# Minibinder mutations at a mixed charged and nonpolar site on an AMMECR1 protein

The site on this AMMECR1 domain-containing protein from Pseudomonadota poses a mixed chemical problem. Aromatic and aliphatic side chains lie among lysines, an arginine and acidic residues, so a binder has to cover nonpolar surface while accommodating nearby charges. All structures and binding effects described here are model predictions, not experimental observations.

Target sequence: MSHTKEERQILLKTAIESIRHKLKHHEPLPLQLAHYPENLQQVGASFVTLEIQKQLRGCIGTLEAYRPLVVDVATHAVNAAFQDPRFAPLTEIEFAQIDLHISVLNTPEPIQFHSEADLMRQLRPHIDGLILKVGAYRATFLPAVWESLPDKKEFLKHLKMKAGLPADYWSASIEIERYTVEMIKD

Starting design, a 93-residue minibinder: RRRRSTPEERRRARRELVEAGRRMMEAHGKAKKGELARRVREELAKLDITDPEDLSLEDARELVRFLVRQFPDAPDDLFVRIFKLLDEIEDEE

Structure prediction before any mutation:
């Protein structure tokens, strides 16, 4: 499902203001949940991505929806700016240069398939995020991973390896879900 | 598609895999406590005494399995890089 233009602008503003508040006051932005549109109060999962000059500067999020979407976005914005272990905490000079976008995860849905070949035919490169589960083994890839792994066979192979399974593993016990993301920017 | 790696590419892949594994353990190992912290220190110590170019295919596989198991929250781009490096090393088979 997509969000309205107003809802998207509120999410972007909230993300930016959360970072600004942390820079200036060293405290989380106070959120009065009831003041946000009802749709943004619903449980949702997101990733917040910061870039400077088209290069990654931070990206934090979760796949599981467990808190109101606007709270999730505010929290991830701060974490992407200040607690992404790949980068030092964001500075005021860098803050003036960031481009921020939000990926809102749509609810995952099972893929029904009769074989590995059937699964392969159904995958949509650059569209599908995947969740693989086999008993206690579990792994996910975001849709953006297709940029690094455009080949379906390689994408699935690496997903199995990330789950801790052999690269060529296949069994009737494999469960695959797909999900898409709604990209929210400028 | 995918040509097989050359011996020089496999040597480079070994060096890069060891370096990536070291960085991942150093960056994320501080959050581990108890037995897990000890296992991370042991794996780092093994890498410190290993010439990367002498890393066997079996040891490269074991390192990757350890990284996957111990650091499930590491970014996807790190895992993809590590897996591509292992693929290059495995071409010697």
């Amino acid at each position: 499902m997509s969000h309205t233009k107003e809802e998207r602008q509120i999410l972007l503003k909230t993300a930016i203001e959360s970072i600004r508040h942390k820079l200036k006051h060293h405290e989380p932005l106070p959120l009065q949940l009831a003041h946000y549109p009802e749709n943004l109060q619903q449980v949702g999962a997101s990733f917040v991505t910061l870039e400077i000059q088209k290069q990654l500067r931070g990206c934090i999020g979760t796949l599981e929806a467990y808190r109101p979407l606007v709270v999730d976005v505010a929290t991830h914005a701060v974490n992407a700016a200040f607690q992404d272990p790949r980068f030092a905490p964001l500075t005021e000079i860098e803050f003036a240069q960031i481009d921020l976008h939000i990926s809102v995860l749509n609810t995952p849905e099972p893929i029904q398939f009769h074989s590995e070949a059937d699964l392969m035919r159904q995958l949509r490169p650059h569209i599908d995020g995947l969740i693989l589960k086999v008993g206690a083994y579990r792994a996910t890839f975001l849709p953006a991973v297709w940029e690094s792994l455009p080949d379906k066979k390689e994408f699935l192979k690496h997903l199995k390896m990330k789950a801790g399974l052999p690269a060529d593993y296949w069994s009737a016990s494999i469960e695959i879900e797909r999900y898409t993301v709604e990209m929210i920017k400028d | 598609r995918r040509r097989r790696s050359t011996p020089e590419e496999r040597r480079r892949a070994r060096r890069e895999l060891v370096e990536a594994g070291r960085r991942m353990m150093e960056a994320h190992g501080k959050a581990k406590k108890g037995e897990l912290a000890r296992r991370v220190r042991e794996e780092l110590a093994k890498l410190d005494i290993t010439d990367p170019e002498d890393l066997s295919l079996e040891d490269a596989r074991e390192l990757v399995r350890f990284l996957v198991r111990q650091f499930p929250d590491a970014p996807d781009d790190l895992f993809v890089r590590i897996f591509k490096l292992l693929d290059e090393i495995e071409d010697e088979e």

Helix 4 of the binder supplies most of the initial contacts, facing target Phe141, Val145, Leu149 and the helical stretch from Glu154 to Lys162. Binder His28, Pro75 and Asp77 meet a target loop bearing Pro85 and Arg86. Mutations always refer to the binder, and each candidate is compared with the working design, the best one so far.

## p.Phe83Leu + p.Leu86Ile

This candidate is inferior by the score and is not retained. Both mutations lie in helix 4. Leu83 packs against target His158, Met161 and Lys162 as phenylalanine does, and position 86 only grazes Met161 with either side chain. The unchanged contacts do not explain the decline.

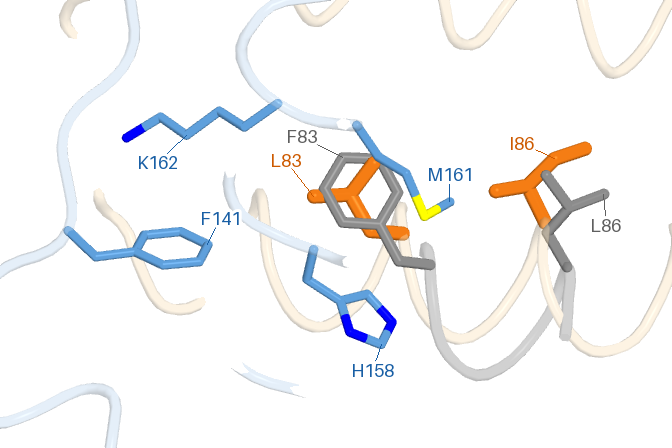
Close-up of p.Phe83Leu + p.Leu86Ile by target Phe141, His158, Met161 and Lys162, with old side chains gray, new ones orange and target residues blue. Only one of the repeated predictions is pictured each time, with dashes for its possible hydrogen bonds; the text follows the consensus of the predictions, so the two can differ.

## p.Ala31Gly + p.Leu85Asn

The modelled interaction is essentially unchanged, and the starting design stays in place. Neither binder position 31, in a loop, nor 85, in helix 4, has a persistent target contact before or after mutation, which probably accounts for the tolerance.

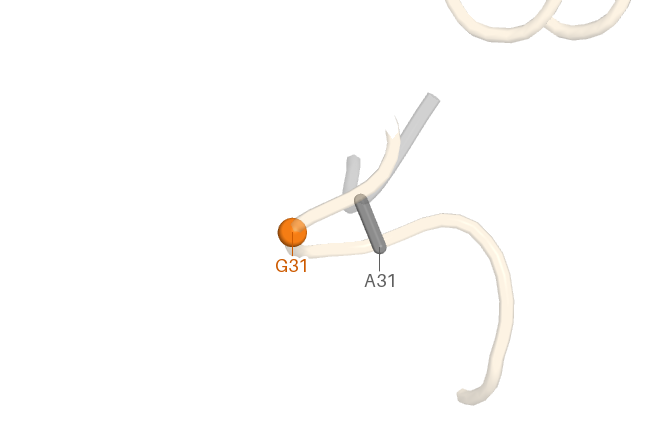
Close-up of p.Ala31Gly, with no target residue near enough to be drawn.

## p.Phe83Trp + p.Lys84Leu

The pair is expected to reduce affinity sharply, and no reliable binding pose emerges. In the working design, Phe83 rests on target His158, Met161 and Lys162, while Lys84 hydrogen-bonds to the backbone of target Ser148. Tryptophan may be too bulky, and a leucine side chain cannot donate that bond. Either could be responsible.

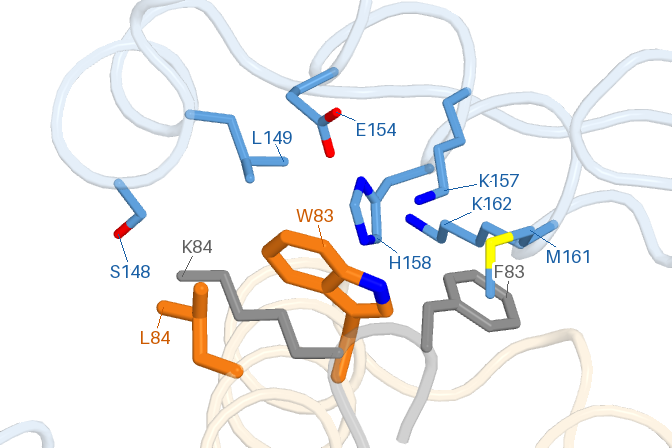
The p.Phe83Trp + p.Lys84Leu positions near target Ser148, Leu149, His158, Met161 and Lys162.

## p.Val68Gln + p.Phe79Trp

With these mutations, the modelled interaction gets much weaker. Val68 in helix 3 and Phe79 in helix 4 both pack against target Lys162. Trp79 keeps its contact, whereas Gln68 trades packing for a hydrogen bond to the backbone of target Met161. The new bond may be poor compensation for nonpolar contact, or the larger ring may fit badly.

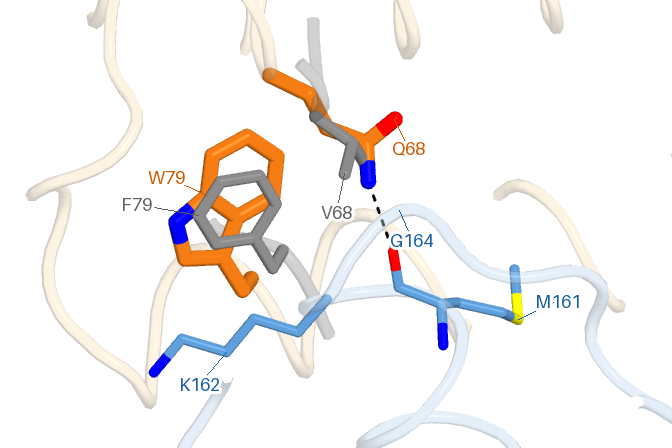
Close-up of p.Val68Gln + p.Phe79Trp with target Met161, Lys162 and Gly164.

## p.Gln70Asn + p.Leu78Met

This candidate is superior by the score and becomes the working design. Position 70 in helix 3 forms no lasting target contact in either form. In helix 4, Met78 packs against target Arg86, with which leucine has no steady contact. Its longer, flexible side chain plausibly explains the gain, although the two mutations are not tested separately.

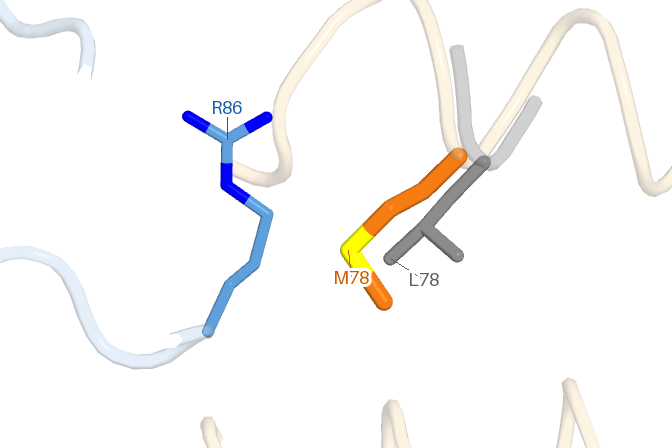
Close-up of p.Leu78Met beside target Arg86.

## p.His28Tyr + p.Ala31Gly

These mutations are expected to enhance affinity, and both are carried forward. His28 in helix 1 only brushes target Pro85 in the preceding design, whereas Tyr28 packs against both Pro85 and Arg86. A larger aromatic ring suits the proline ring and the flat end of arginine. Gly31 makes no steady contact and appeared earlier in a neutral pair, so tyrosine is the likelier contributor.

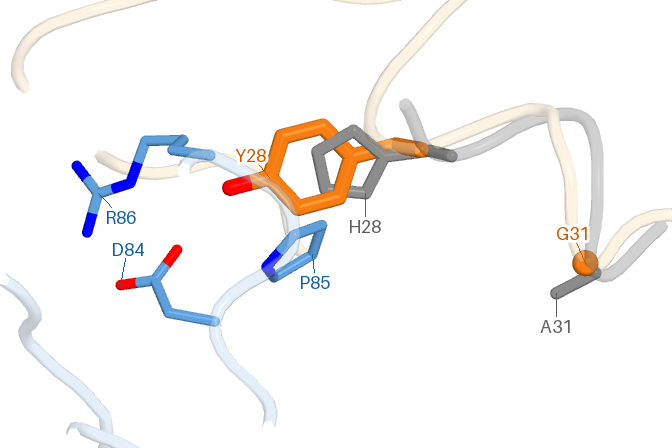
The p.His28Tyr + p.Ala31Gly positions with target Asp84, Pro85 and Arg86.

## p.Pro75Thr + p.Asp76Ala

The candidate is far inferior by the score and cannot be placed confidently on the target. In the working design, loop residue Pro75 packs against target Arg86. Asp76, in helix 4, contacts target Phe141 and Val145, hydrogen-bonds to the Leu142 backbone and forms a salt bridge with Lys162. Alanine can supply neither polar interaction, and losing proline may also loosen the loop.

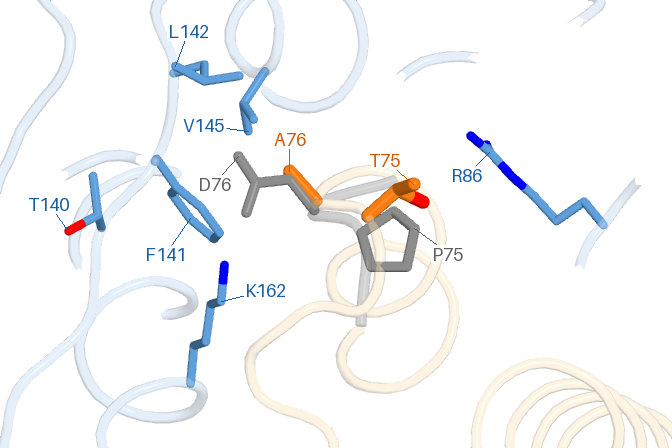
Close-up of p.Pro75Thr + p.Asp76Ala with target Arg86, Phe141, Leu142, Val145 and Lys162.

## p.Tyr28Trp + p.Phe83Asp

A large reduction in affinity is predicted, with no dependable pose. Aspartate puts a small, charged group where Phe83 covers target His158, Met161 and Lys162, which is probably costly despite the nearby lysine. Tryptophan may separately disturb the fit that Tyr28 has with target Pro85 and Arg86.

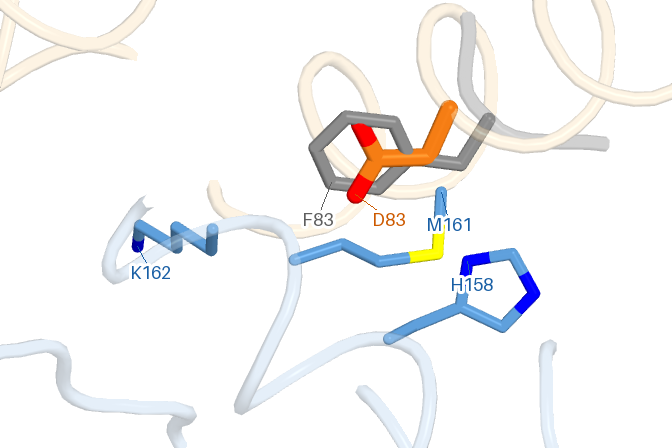
Close-up of p.Phe83Asp facing target His158, Met161 and Lys162.

## p.Pro75Val + p.Phe79Ala

The modelled interaction gets far weaker, and the binder's placement becomes uncertain. The mutations remove the proline that lies against target Arg86 and the phenyl ring that lies against target Lys162. Valine lacks proline's backbone constraint and alanine offers little packing surface, so both may contribute.

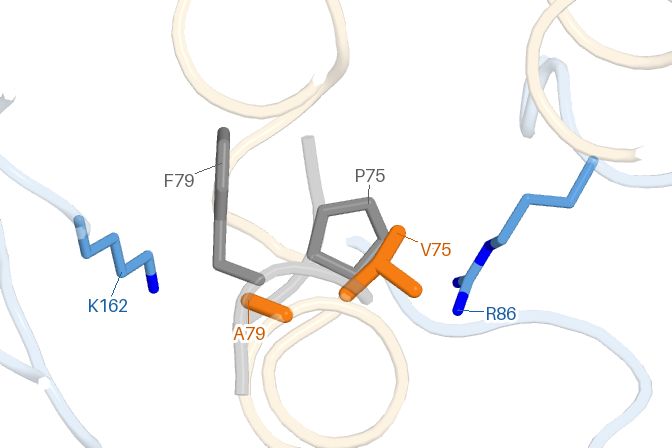
The p.Pro75Val + p.Phe79Ala positions with target Arg86 and Lys162.

## p.Phe83His + p.Lys84Arg

By the score, this pair is markedly inferior. His83 keeps target Met161 but loses His158 and Lys162. Arg84 preserves the hydrogen bond to the backbone of target Ser148, but not the packing on Leu149 that Lys84 shows in the working design. Binder Asp87 also loses its hydrogen bond to target His158. Similar shape or charge appears insufficient to preserve this patch.

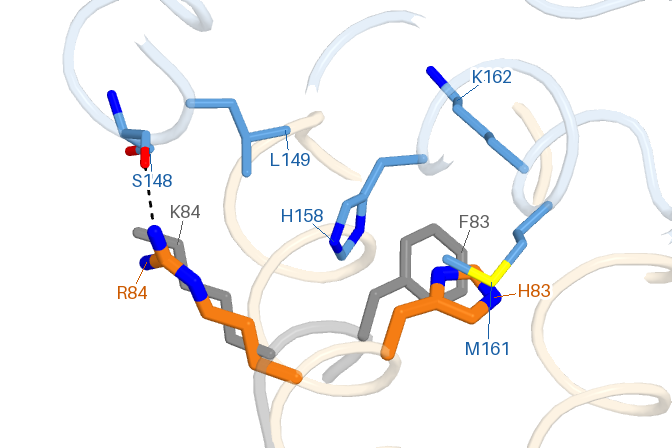
Close-up of p.Phe83His + p.Lys84Arg with target Ser148, Leu149, His158, Met161 and Lys162.

## p.Pro75Glu + p.Lys84Gly

This combination is expected to reduce affinity substantially. Glu75 maintains packing with target Arg86 and adds a salt bridge to it. Gly84, however, gives up target Ser148 and Leu149 and barely reaches His158, and binder Ala27 loses its contact with target Pro85. The added charge pair seems unable to offset these losses, and glycine may also destabilize helix 4.

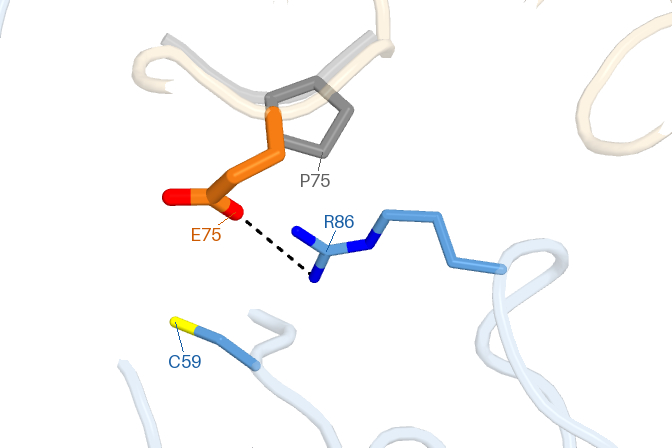
Close-up of p.Pro75Glu with target Cys59 and Arg86.

## p.Ala27Tyr + p.Val68Asn

Here the modelled interaction gets considerably weaker. Tyr27 in helix 1 packs against target Pro85, as alanine does. Asn68 still contacts target Lys162 and gains a hydrogen bond to its backbone. The pose shifts, however, perhaps to accommodate the tyrosine. As with Gln68, an extra hydrogen bond accompanies a poorer candidate, though neither polar mutation is tested alone.

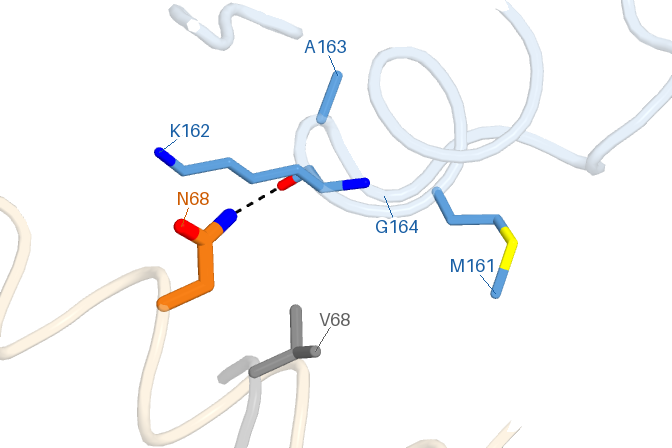
Close-up of p.Val68Asn by target Met161, Lys162, Ala163 and Gly164.

## p.Asp76Phe + p.Met78Arg

Predicted affinity falls steeply, and no credible pose is obtained. Phenylalanine cannot reproduce the polar bonds from Asp76 to the target's Leu142 backbone and Lys162. Met78 touches target Arg86 only lightly in the working design, but an arginine there could bring like charges together. Both effects are plausible.

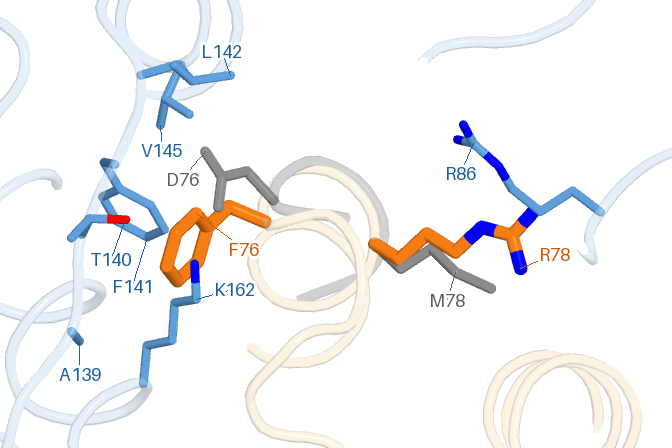
The p.Asp76Phe + p.Met78Arg variant laid onto the earlier design's pose, with target Arg86, Phe141, Leu142, Val145 and Lys162.

## p.Tyr28His + p.Gly31His

The result is strongly inferior by the score. Unlike tyrosine, His28 holds no steady contact with target Pro85 or Arg86, and binder Ala27 loses Pro85 as well. Position 31 remains without a stable partner. The pattern suggests that the tyrosine helps seat helix 1 on this target loop.

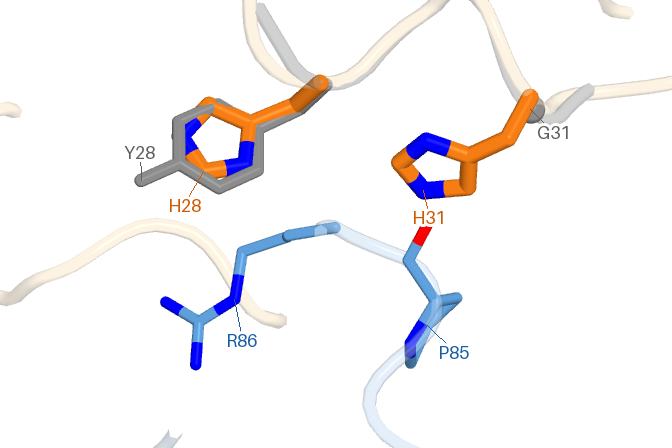
Close-up of p.Tyr28His + p.Gly31His with target Pro85 and Arg86, the old binder laid onto the new pose.

## p.Pro72Asn + p.Phe83Leu

No appreciable change in affinity is expected, and the working design is kept. Asn72 loses the marginal contact of the loop proline with target Lys162, while Leu83 again packs against target His158, Met161 and Lys162. Leucine can therefore be tolerated here. The earlier decline with Leu83 may reflect the accompanying p.Leu86Ile or the different background.

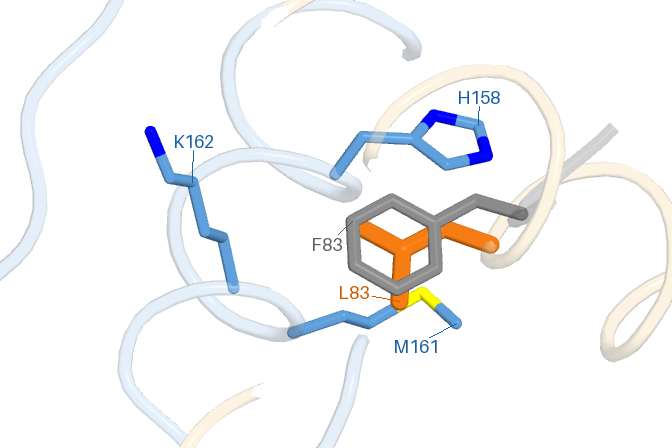
Close-up of p.Phe83Leu against target His158, Met161 and Lys162.

## p.Glu26Arg + p.Tyr28His

The modelled interaction gets much weaker with this pair. Position 26 in helix 1 has no consistent target contact with either charge. His28 retains target Pro85 but loses Arg86, and the hydrogen bond from binder Asp87 to target His158 disappears. This again points to a preference for tyrosine, although the charge reversal could also matter.

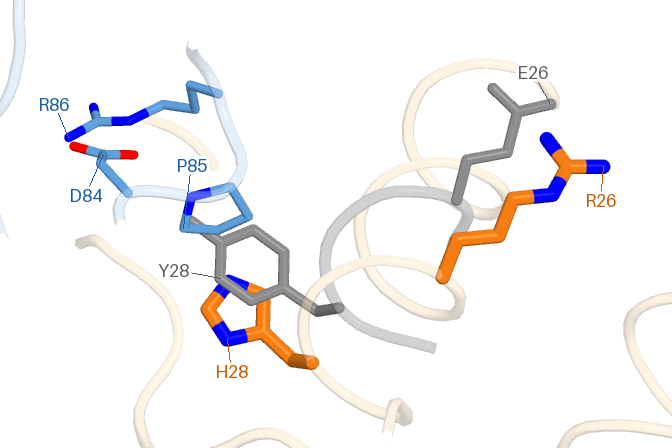
The p.Glu26Arg + p.Tyr28His positions with target Asp84, Pro85 and Arg86.

## p.Tyr28Phe + p.Asp76Glu

These conservative mutations are expected to reduce affinity greatly. Phe28, lacking the hydroxyl, keeps target Pro85 but loses Arg86. Glu76 preserves the bonds to the target's Leu142 backbone and Lys162, but packs against Phe141 and Leu142 instead of Phe141 and Val145. Side-chain reach may matter at both positions, though their effects cannot be separated.

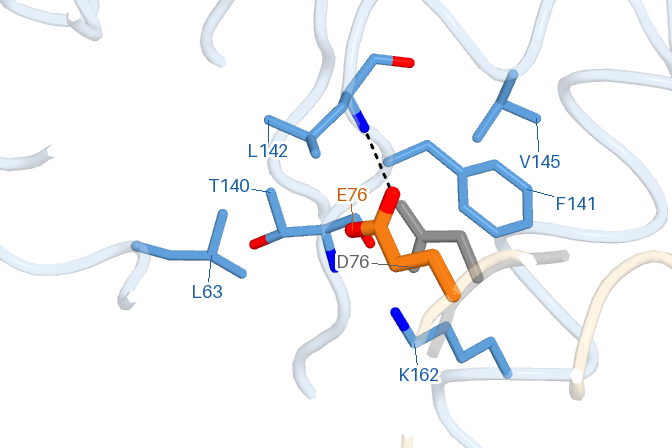
Close-up of p.Asp76Glu with target Phe141, Leu142, Val145 and Lys162.

## Final design and requirements of the site

The best design overall carries p.His28Tyr + p.Ala31Gly + p.Gln70Asn + p.Leu78Met. It is far superior to the starting design by the score, and its interface is predicted with confidence.

Final sequence: RRRRSTPEERRRARRELVEAGRRMMEAYGKGKKGELARRVREELAKLDITDPEDLSLEDARELVRFLVRNFPDAPDDMFVRIFKLLDEIEDEE

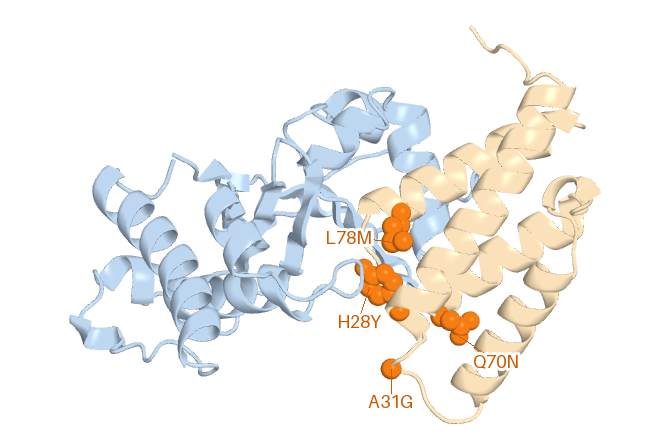
The whole final complex, with the target pale blue, the binder pale orange and side chains that differ from the start as orange spheres.

The predictions favor an interface built on binder helix 4. Asp76 provides a short acidic side chain for the target's Leu142 backbone and Lys162, and Lys84 reaches target Ser148 and Leu149. Binder Asp77 pairs with target Arg86, while binder Asp87 engages target Lys157 and His158 despite the like charge of Glu154 nearby. Nonpolar packing comes from binder Val80 on target Phe141 and Leu149, binder Val68 and Phe79 on target Lys162, and binder Phe83 on target His158, Met161 and Lys162. Leucine can also serve at position 83. Positions 77, 80 and 87 are never varied, so their roles rest on modelled contacts alone.

At the target's Pro85 and Arg86 loop, the predictions favor binder Tyr28, supported by a small Ala27, a rigid Pro75 and possibly Met78. They disfavor candidates with polar residues at 68, polar or oversized residues at 83, or replacements of Tyr28, Pro75, Asp76, Phe79 or Lys84, although paired mutations leave individual effects uncertain. Added hydrogen bonds or salt bridges appear to offer little when the existing packing is disturbed.